# Antibody mutations at a mixed nonpolar and charged site on an IS110 transposase

A surface that mixes leucines with acidic and basic side chains poses a chemical problem: a binder must cover the nonpolar patches without leaving nearby charges and backbone groups unpartnered. The target here, an IS110 family transposase from Actinomycetes (possibly a single domain), presented such a surface to an antibody Fv. All structures and binding outcomes below were predicted by computation, and none came from an assay.

Target sequence: MSMLAELVEVVIGVGTHKHTHTAAVLDARTGAVQDRATVDADPDGYAQLLSLAERRSGLRAWAIEGTGGYGAGLARHLADAGELVVELDRPRRPARRSP

Starting Fv: VH: EVQLQESGPSLVKPSQTLSLTCSVTGDFIIAHRWSWIRKFPGNKLEYMGYIDFFGKTSYHPSLKSRISITRDTSKNQYYLQLNSVTTEDTATYYCASNRGQVWGAGTTVTVSS VL: DIVLTQSPATLSVTPGDSVSLSCRASQSVEGNLHWYQQKSHESPRLLIKYASYRNSGIPSRFSGSGSGTDFTLSINSVETEDFGMYFCQQRYRGTTTFGGGTKLEIK

Predicted structure:
Amino acid sequence: MSMLAELVEVVIGVGTHKHTHTAAVLDARTGAVQDRATVDADPDGYAQLLSLAERRSGLRAWAIEGTGGYGAGLARHLADAGELVVELDRPRRPARRSP
Amino acid sequence: EVQLQESGPSLVKPSQTLSLTCSVTGDFIIAHRWSWIRKFPGNKLEYMGYIDFFGKTSYHPSLKSRISITRDTSKNQYYLQLNSVTTEDTATYYCASNRGQVWGAGTTVTVSS
Amino acid sequence: DIVLTQSPATLSVTPGDSVSLSCRASQSVEGNLHWYQQKSHESPRLLIKYASYRNSGIPSRFSGSGSGTDFTLSINSVETEDFGMYFCQQRYRGTTTFGGGTKLEIK
Repeated sequence: MSMLAELVEVVIGVGTHKHTHTAAVLDARTGAVQDRATVDADPDGYAQLLSLAERRSGLRAWAIEGTGGYGAGLARHLADAGELVVELDRPRRPARRSP
Repeated sequence: EVQLQESGPSLVKPSQTLSLTCSVTGDFIIAHRWSWIRKFPGNKLEYMGYIDFFGKTSYHPSLKSRISITRDTSKNQYYLQLNSVTTEDTATYYCASNRGQVWGAGTTVTVSS
Repeated sequence: DIVLTQSPATLSVTPGDSVSLSCRASQSVEGNLHWYQQKSHESPRLLIKYASYRNSGIPSRFSGSGSGTDFTLSINSVETEDFGMYFCQQRYRGTTTFGGGTKLEIK
């Protein structure tokens, strides 16, 4: 168990696409969506996402889809900014049979 | 609020190791990325390096062979070691949050015989 | 190494003047350029982040512009408390460097 994970108050989930990224700002404890944004997948869009995240205090973590693909530019920008970045695991198979 | 305070010797002899402490209050040290920056006589700033959330470091290439940044999460402190100092290492040393939002007051270190 | 060149080295003005300070990067840093003020006997103070975003608590007379290699900090109607050193900083692709600074002084 990571002490760092226990301190995270905000999660910014980012779905990445060729030309746009869609972000949801989540309360880490409740999962409640507190804000959403879609930005262009370029440096101006990355700065807009950072500006959105900076409106909240407390430790934040960015959960980004495809940091080696369409999300690579954003992940690099956030790493330069000193942000805590994690990559979302992509499920390779569906869950086992339903109850 | 987050506050930072540098401490350590003000005078170090050439060839010795300069060791500084940054004491952090107002948040957990693992919740941020922390930097050391120095200002030389003549008002030149040099970014020395950082330690991140996971304890991983990154250093300015010119210092890589002689610098070490570490932390102690139980004391909520992080540290600078600079080996084999010369008079060219005379500077005011600052600890800072990596985004530059919060800085310590700075500590002046003179390297002299 | 990304070198940041600030100009002019010294800028002498009268309070009330409007001024622009230049920072030029030796290669593109995209929008990853930040501005700091440092007054005598104080620690640096973050003014502008990501080229154009004012940090919290910074007066609206400070503004930033530019991208790529050419960046400008503008101060509209300089006040007496604005005199001091101004530094640009880049944080891009795992590197961090500062410019050599511009001294803003009273004429």

Heavy- and light-chain residues carry the prefixes H: and L: and are numbered sequentially along each chain; unprefixed residues belong to the target. Each design was built on and compared with the baseline, the best design up to that point.

## CDR-H1 and the region around Asp80

The H:Arg33→Tyr design was predicted to bind far more weakly than the baseline, the starting Fv. In CDR-H1, the arginine had hydrogen-bonded to the backbone of Ala79 and rested against Gly82. With tyrosine, the complex could not be modelled reliably. A rigid phenol probably could not replace a long, flexible donor reaching for a backbone carbonyl.

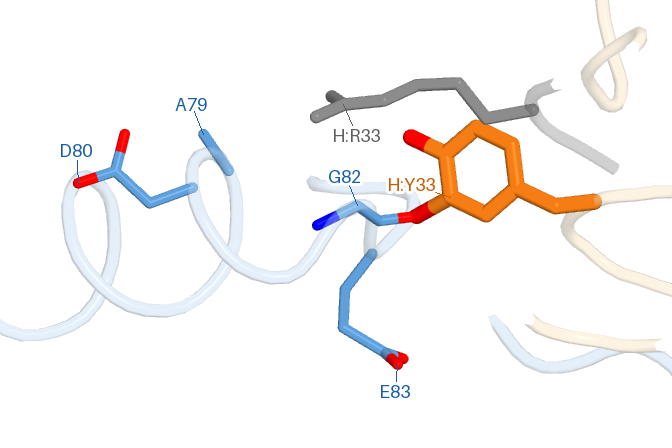
H:Arg33→Tyr beside Ala79, Asp80, Gly82 and Glu83, with the old side chain in gray, the new one in orange and target residues in blue. Each close-up shows one of several predicted models, with close polar atoms joined by dashes; the description keeps to bonds found in a majority of the models.

Computationally, the design carrying H:Phe28→Arg and L:Arg93→Ala bound much less favorably than the baseline. H:Phe28 in CDR-H1 had covered Leu7, while L:Arg93 in CDR-L3 had lain against Arg76, despite their like charges, and made a backbone hydrogen bond to Asp80. No dependable binding geometry emerged, and the loss could not be assigned to either mutation alone.

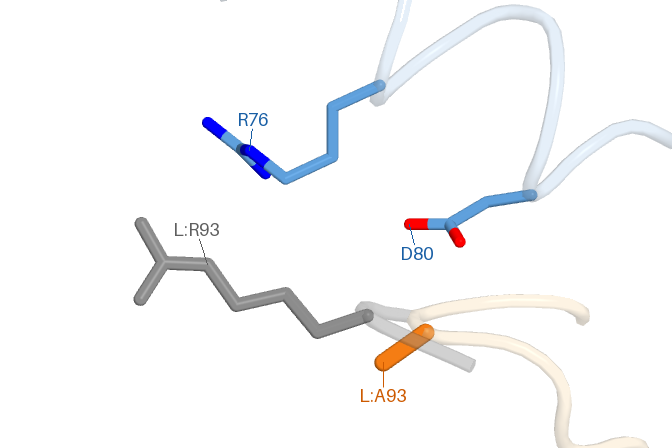
L:Arg93→Ala near Arg76 and Asp80.

## CDR-L1 and the base of CDR-H3

The affinity of the L:Gly31→Ile design was estimated to be higher than that of the baseline. The glycine in CDR-L1 had made no lasting contact, whereas isoleucine reached Pro43. Adding a branched hydrocarbon against the proline ring plausibly buried more nonpolar surface. This design became the baseline.

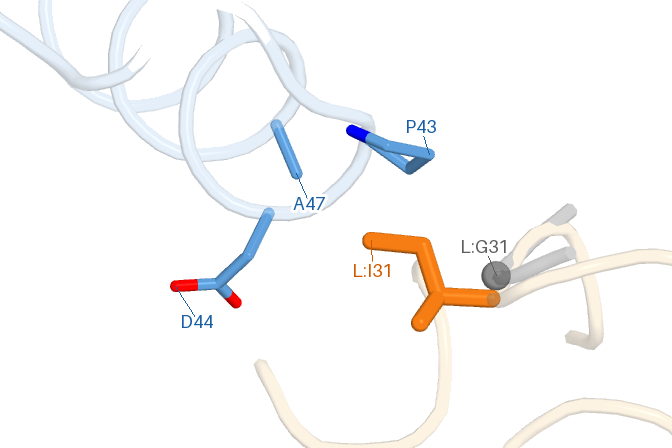
L:Gly31→Ile with Pro43, Asp44 and Ala47.

Once H:Asn98→Leu was made, the predicted interaction was severely undermined. The CDR-H3 asparagine had only grazed Ala81 and Gly82, yet the leucine design could not be placed on the target with confidence. Such marginal contacts did not explain the loss, although a polar side chain may have been needed to support the loop.

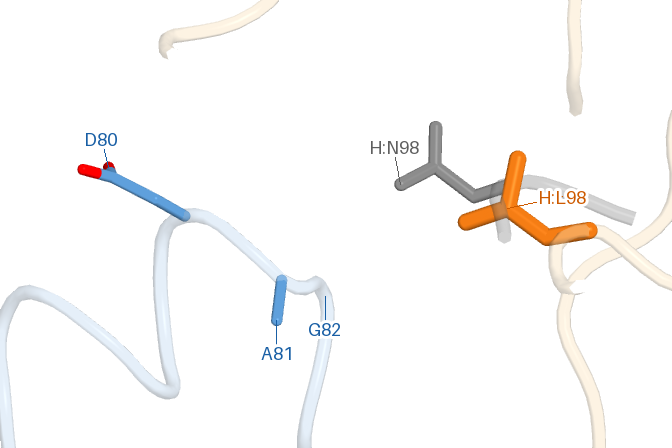
H:Asn98→Leu near Asp80, Ala81 and Gly82.

L:Asn32→Lys was expected to leave the Fv far less able to bind. This CDR-L1 asparagine had hydrogen-bonded to His77 in the starting model but only brushed it in the baseline. Lysine gave no trustworthy complex, perhaps because a longer, charged side chain fitted poorly beside the histidine.

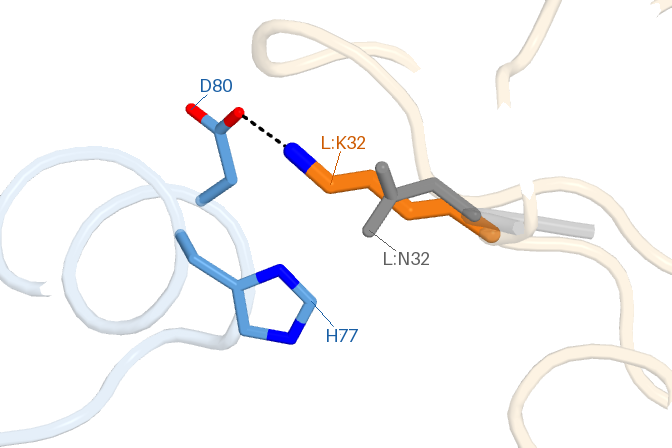
L:Asn32→Lys near His77 and Asp80.

## The leucine patch and the helix bearing Glu54

The H:Ile30→Tyr design was predicted to show much weaker binding than the baseline. In CDR-H1, the isoleucine had contacted Leu4, and tyrosine extended this to Leu7 and Leu59. H:Arg99 also gained contact with Glu54, but H:Phe28 lost Leu7. The larger ring may have crowded its neighbor, so touching more of the patch did not imply a better fit.

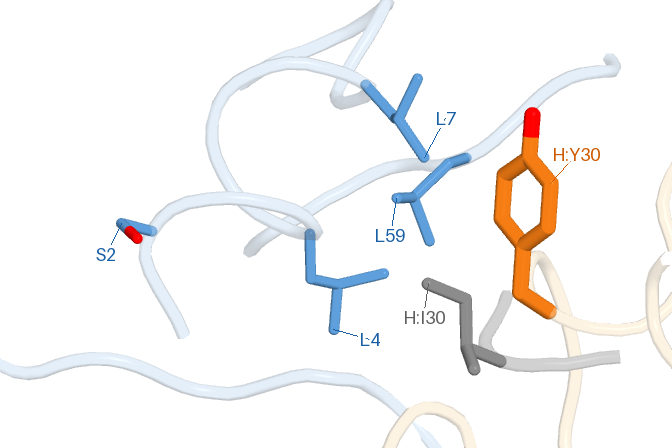
H:Ile30→Tyr among Ser2, Leu4, Leu7 and Leu59.

In the calculations, the design carrying L:Tyr53→Arg bound more favorably than the baseline. The CDR-L2 tyrosine had leaned on Ala47; arginine instead met Ser51 and formed a salt bridge with Glu54. A long cation appeared to suit this polar, partly acidic helix face, and the mutation was carried forward.

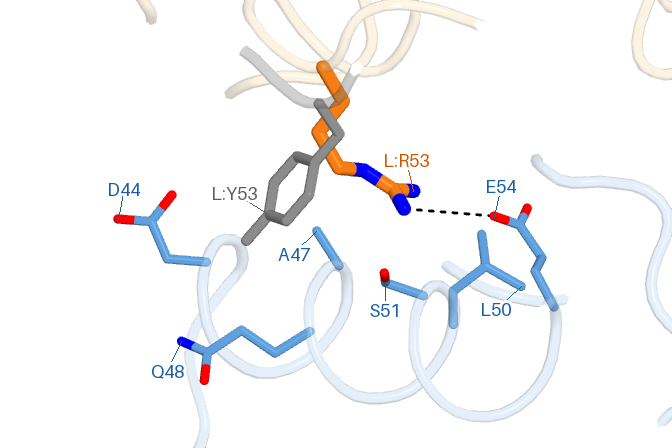
L:Tyr53→Arg alongside Asp44, Ala47, Gln48, Leu50, Ser51 and Glu54.

With H:Ile30→Met and H:Ala31→Arg together, affinity was estimated to be lower than that of the baseline. Methionine kept the isoleucine's contacts with Met3, Leu4 and Leu7, and arginine kept the alanine's contact with Leu59. H:Arg99 gained a salt bridge to Glu54, but H:Phe28 lost Met3 and Leu7, and L:Arg53 lost Ser51. The longer side chains may have unsettled CDR-H1, though their effects were not separated.

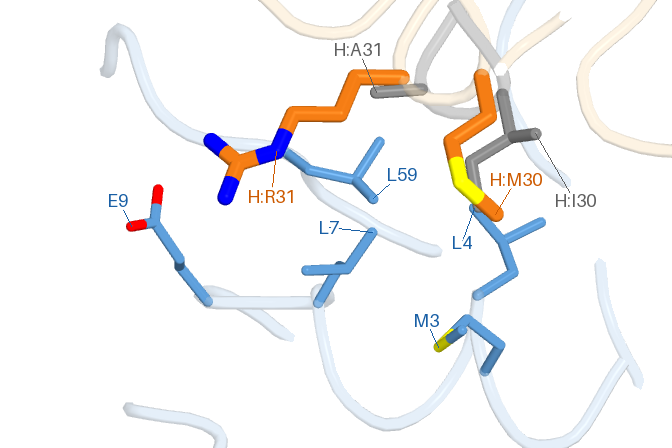
H:Ile30→Met and H:Ala31→Arg with Met3, Leu4, Leu7, Glu9 and Leu59.

## Light-chain tyrosines near His77 and Asp80

After L:Tyr92→Leu, the modelled interaction was greatly weakened. Both residues at this CDR-L3 position made only glancing contact with Asp80. Elsewhere, L:Ile31 lost Pro43, L:Tyr50 lost His77, and L:Arg93 moved away from Arg76. These scattered changes suggested that the tyrosine helped position the light-chain loops.

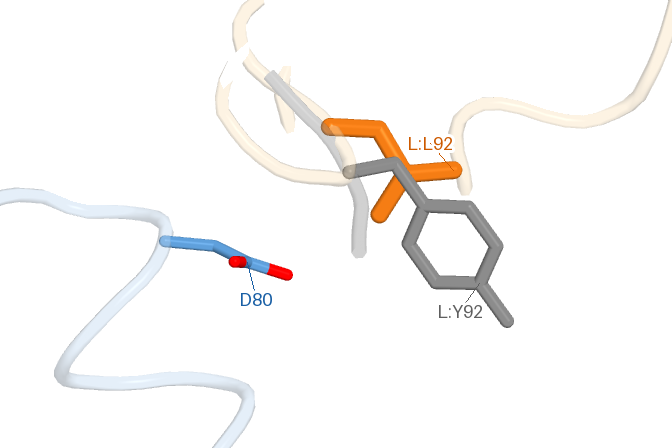
L:Tyr92→Leu near Asp80.

L:Tyr50→Phe was predicted to leave the Fv about as able to bind as the baseline. The CDR-L2 ring kept Leu50 and His77 and added Ala81. L:Ile31 shifted from Pro43 to His77 and H:Arg99 gained a hydrogen bond to the Gly82 backbone, while H:Phe53 lost Gly82 and L:Arg53 lost Ser51. The hydroxyl appeared dispensable, but the baseline was retained.

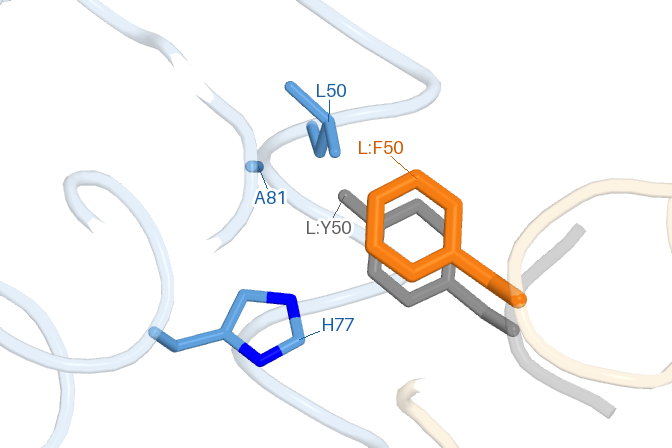
L:Tyr50→Phe with Leu50, His77 and Ala81.

## The heavy-chain loops and CDR-L3

The design combining H:Phe28→Tyr and H:Asn98→Glu was expected to bind more strongly than the baseline. Tyrosine gave up the phenylalanine's contacts with Met3 and Leu7, and glutamate remained at the fringe of Ala81 and Gly82. H:Arg99 exchanged its Glu83 salt bridge for a hydrogen bond to the Gly58 backbone and contact with Arg60. L:Tyr50 gained Ala47, while H:Ile30 lost Met3 and L:Arg53 lost Ser51. The benefit may have come from this rearrangement, but neither mutation could be credited alone. Both entered the baseline.

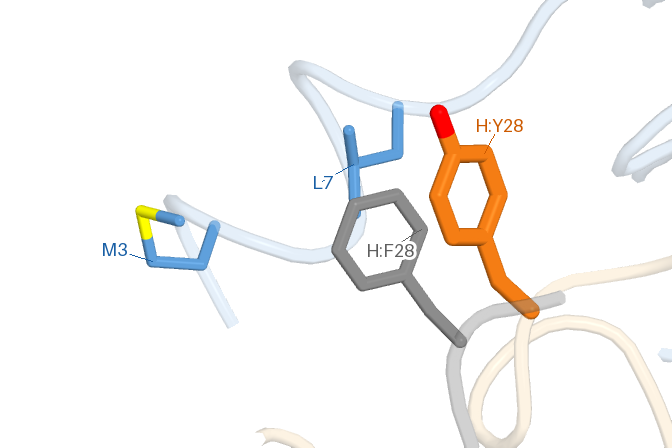
H:Phe28→Tyr near Met3 and Leu7.

Computationally, the L:Arg93→Lys design bound comparably to the baseline. Lysine kept the backbone hydrogen bond to Asp80 but no longer approached Arg76, and H:Ile30 moved from Leu4 to Leu59. Lost packing may have been offset by reduced charge repulsion. Arginine was kept.

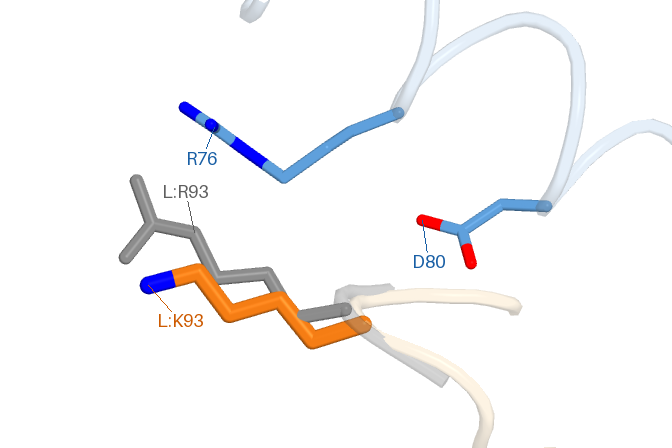
L:Arg93→Lys with Arg76 and Asp80.

The estimated affinity of the H:Gln101→Met design exceeded that of the baseline. Neither residue at this CDR-H3 position touched the target consistently. L:Ile31 gained contact with Asp44, and L:Arg91 lost a hydrogen bond to the Asp80 backbone. The contacts offered no clear explanation, but the design became the baseline.

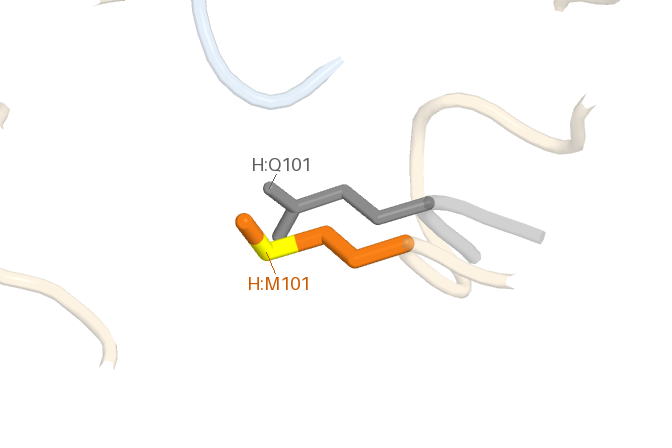
H:Gln101→Met, with no target residue close enough to be drawn.

## The Gly58 loop and the surroundings of CDR-L2

Once H:Ala31→Leu and L:Lys49→Asn were made, the predicted interaction was sharply weakened. Leucine kept Leu59 but traded Gly58 for Leu7, and H:Asp27 lost both Ser57 and its hydrogen bond to the Gly58 backbone. In the light-chain framework, asparagine gave up the lysine's salt bridge and scarcely reached Glu54. New hydrogen bonds from L:Arg91 to the Asp80 and Ala81 backbone did not compensate. Crowding in CDR-H1, the lost charge pair or both could have been responsible.

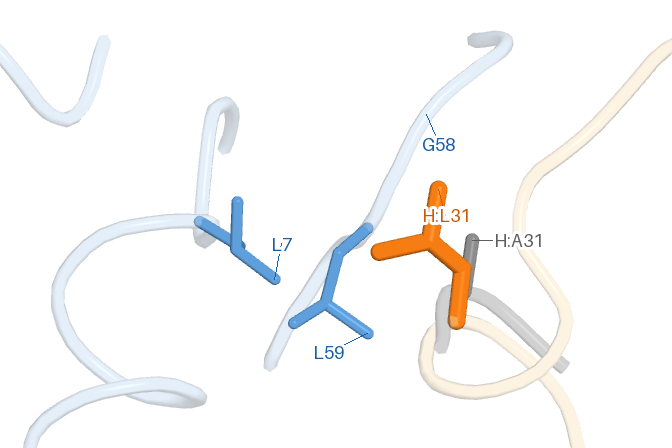
H:Ala31→Leu with Leu7, Gly58 and Leu59.

L:Arg53→Val with L:Arg91→Ile was computed to leave the Fv much less able to bind. In this baseline, L:Arg53 only skimmed Ala47, Gln48 and Ser51, while L:Arg91 in CDR-L3 lay against Ala81. The double mutant gave no reliable complex. Removing positive charge near Glu54 and Asp80 was a possible cause, but the mutations were not tested separately.

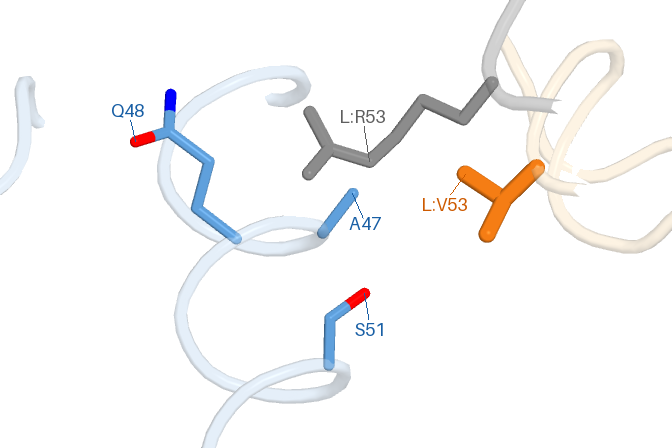
L:Arg53→Val near Ala47, Gln48 and Ser51.

## The interface as a whole

The best design carried H:Phe28→Tyr, H:Asn98→Glu, H:Gln101→Met, L:Gly31→Ile and L:Tyr53→Arg. Its interface was modelled with confidence, and it was predicted to bind far better than the starting Fv.

Final Fv: VH: EVQLQESGPSLVKPSQTLSLTCSVTGDYIIAHRWSWIRKFPGNKLEYMGYIDFFGKTSYHPSLKSRISITRDTSKNQYYLQLNSVTTEDTATYYCASERGMVWGAGTTVTVSS VL: DIVLTQSPATLSVTPGDSVSLSCRASQSVEINLHWYQQKSHESPRLLIKYASRRNSGIPSRFSGSGSGTDFTLSINSVETEDFGMYFCQQRYRGTTTFGGGTKLEIK

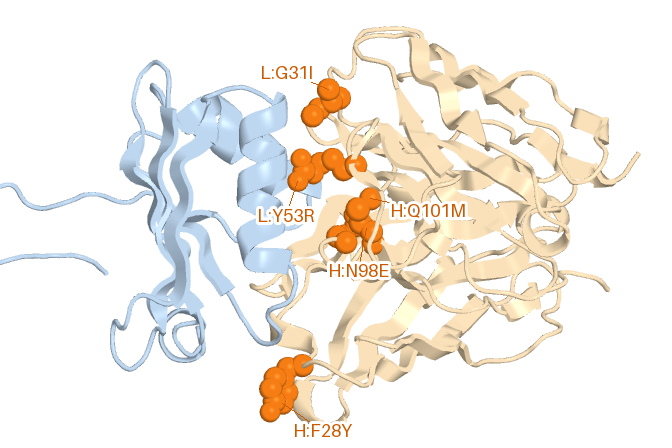
The whole final complex, with the target in pale blue, the binder in pale orange and side chains that differ from the start as orange spheres.

The predictions favored nonpolar cover for the leucine patch: H:Ile30 against Leu7, a small H:Ala31 against Gly58 and Leu59, and H:Phe53 and H:Phe54, which were never varied, over Leu4, Leu59 and Leu84. On the light chain, they favored isoleucine at L:31 against Pro43 and accepted either tyrosine or phenylalanine at L:50 against Leu50 and His77.

The favored polar contacts often involved the target's backbone, with H:Arg33 bonding to Ala79, H:Arg99 to Arg56 and Gly58, and H:Asp27 to Gly58. The backbone of L:93 and L:94 engaged Asp80, with either arginine or lysine serving at L:93. Cations appeared to suit the helix bearing Glu54, where L:Lys49 kept its salt bridge, although that of L:Arg53 did not persist.

The predictions disfavored designs with bulkier residues at H:30 or H:31, tyrosine at H:33, lysine at L:32, or leucine at H:98 or L:92. Those leucine results also cautioned against assuming that a residue with little target contact was free to change.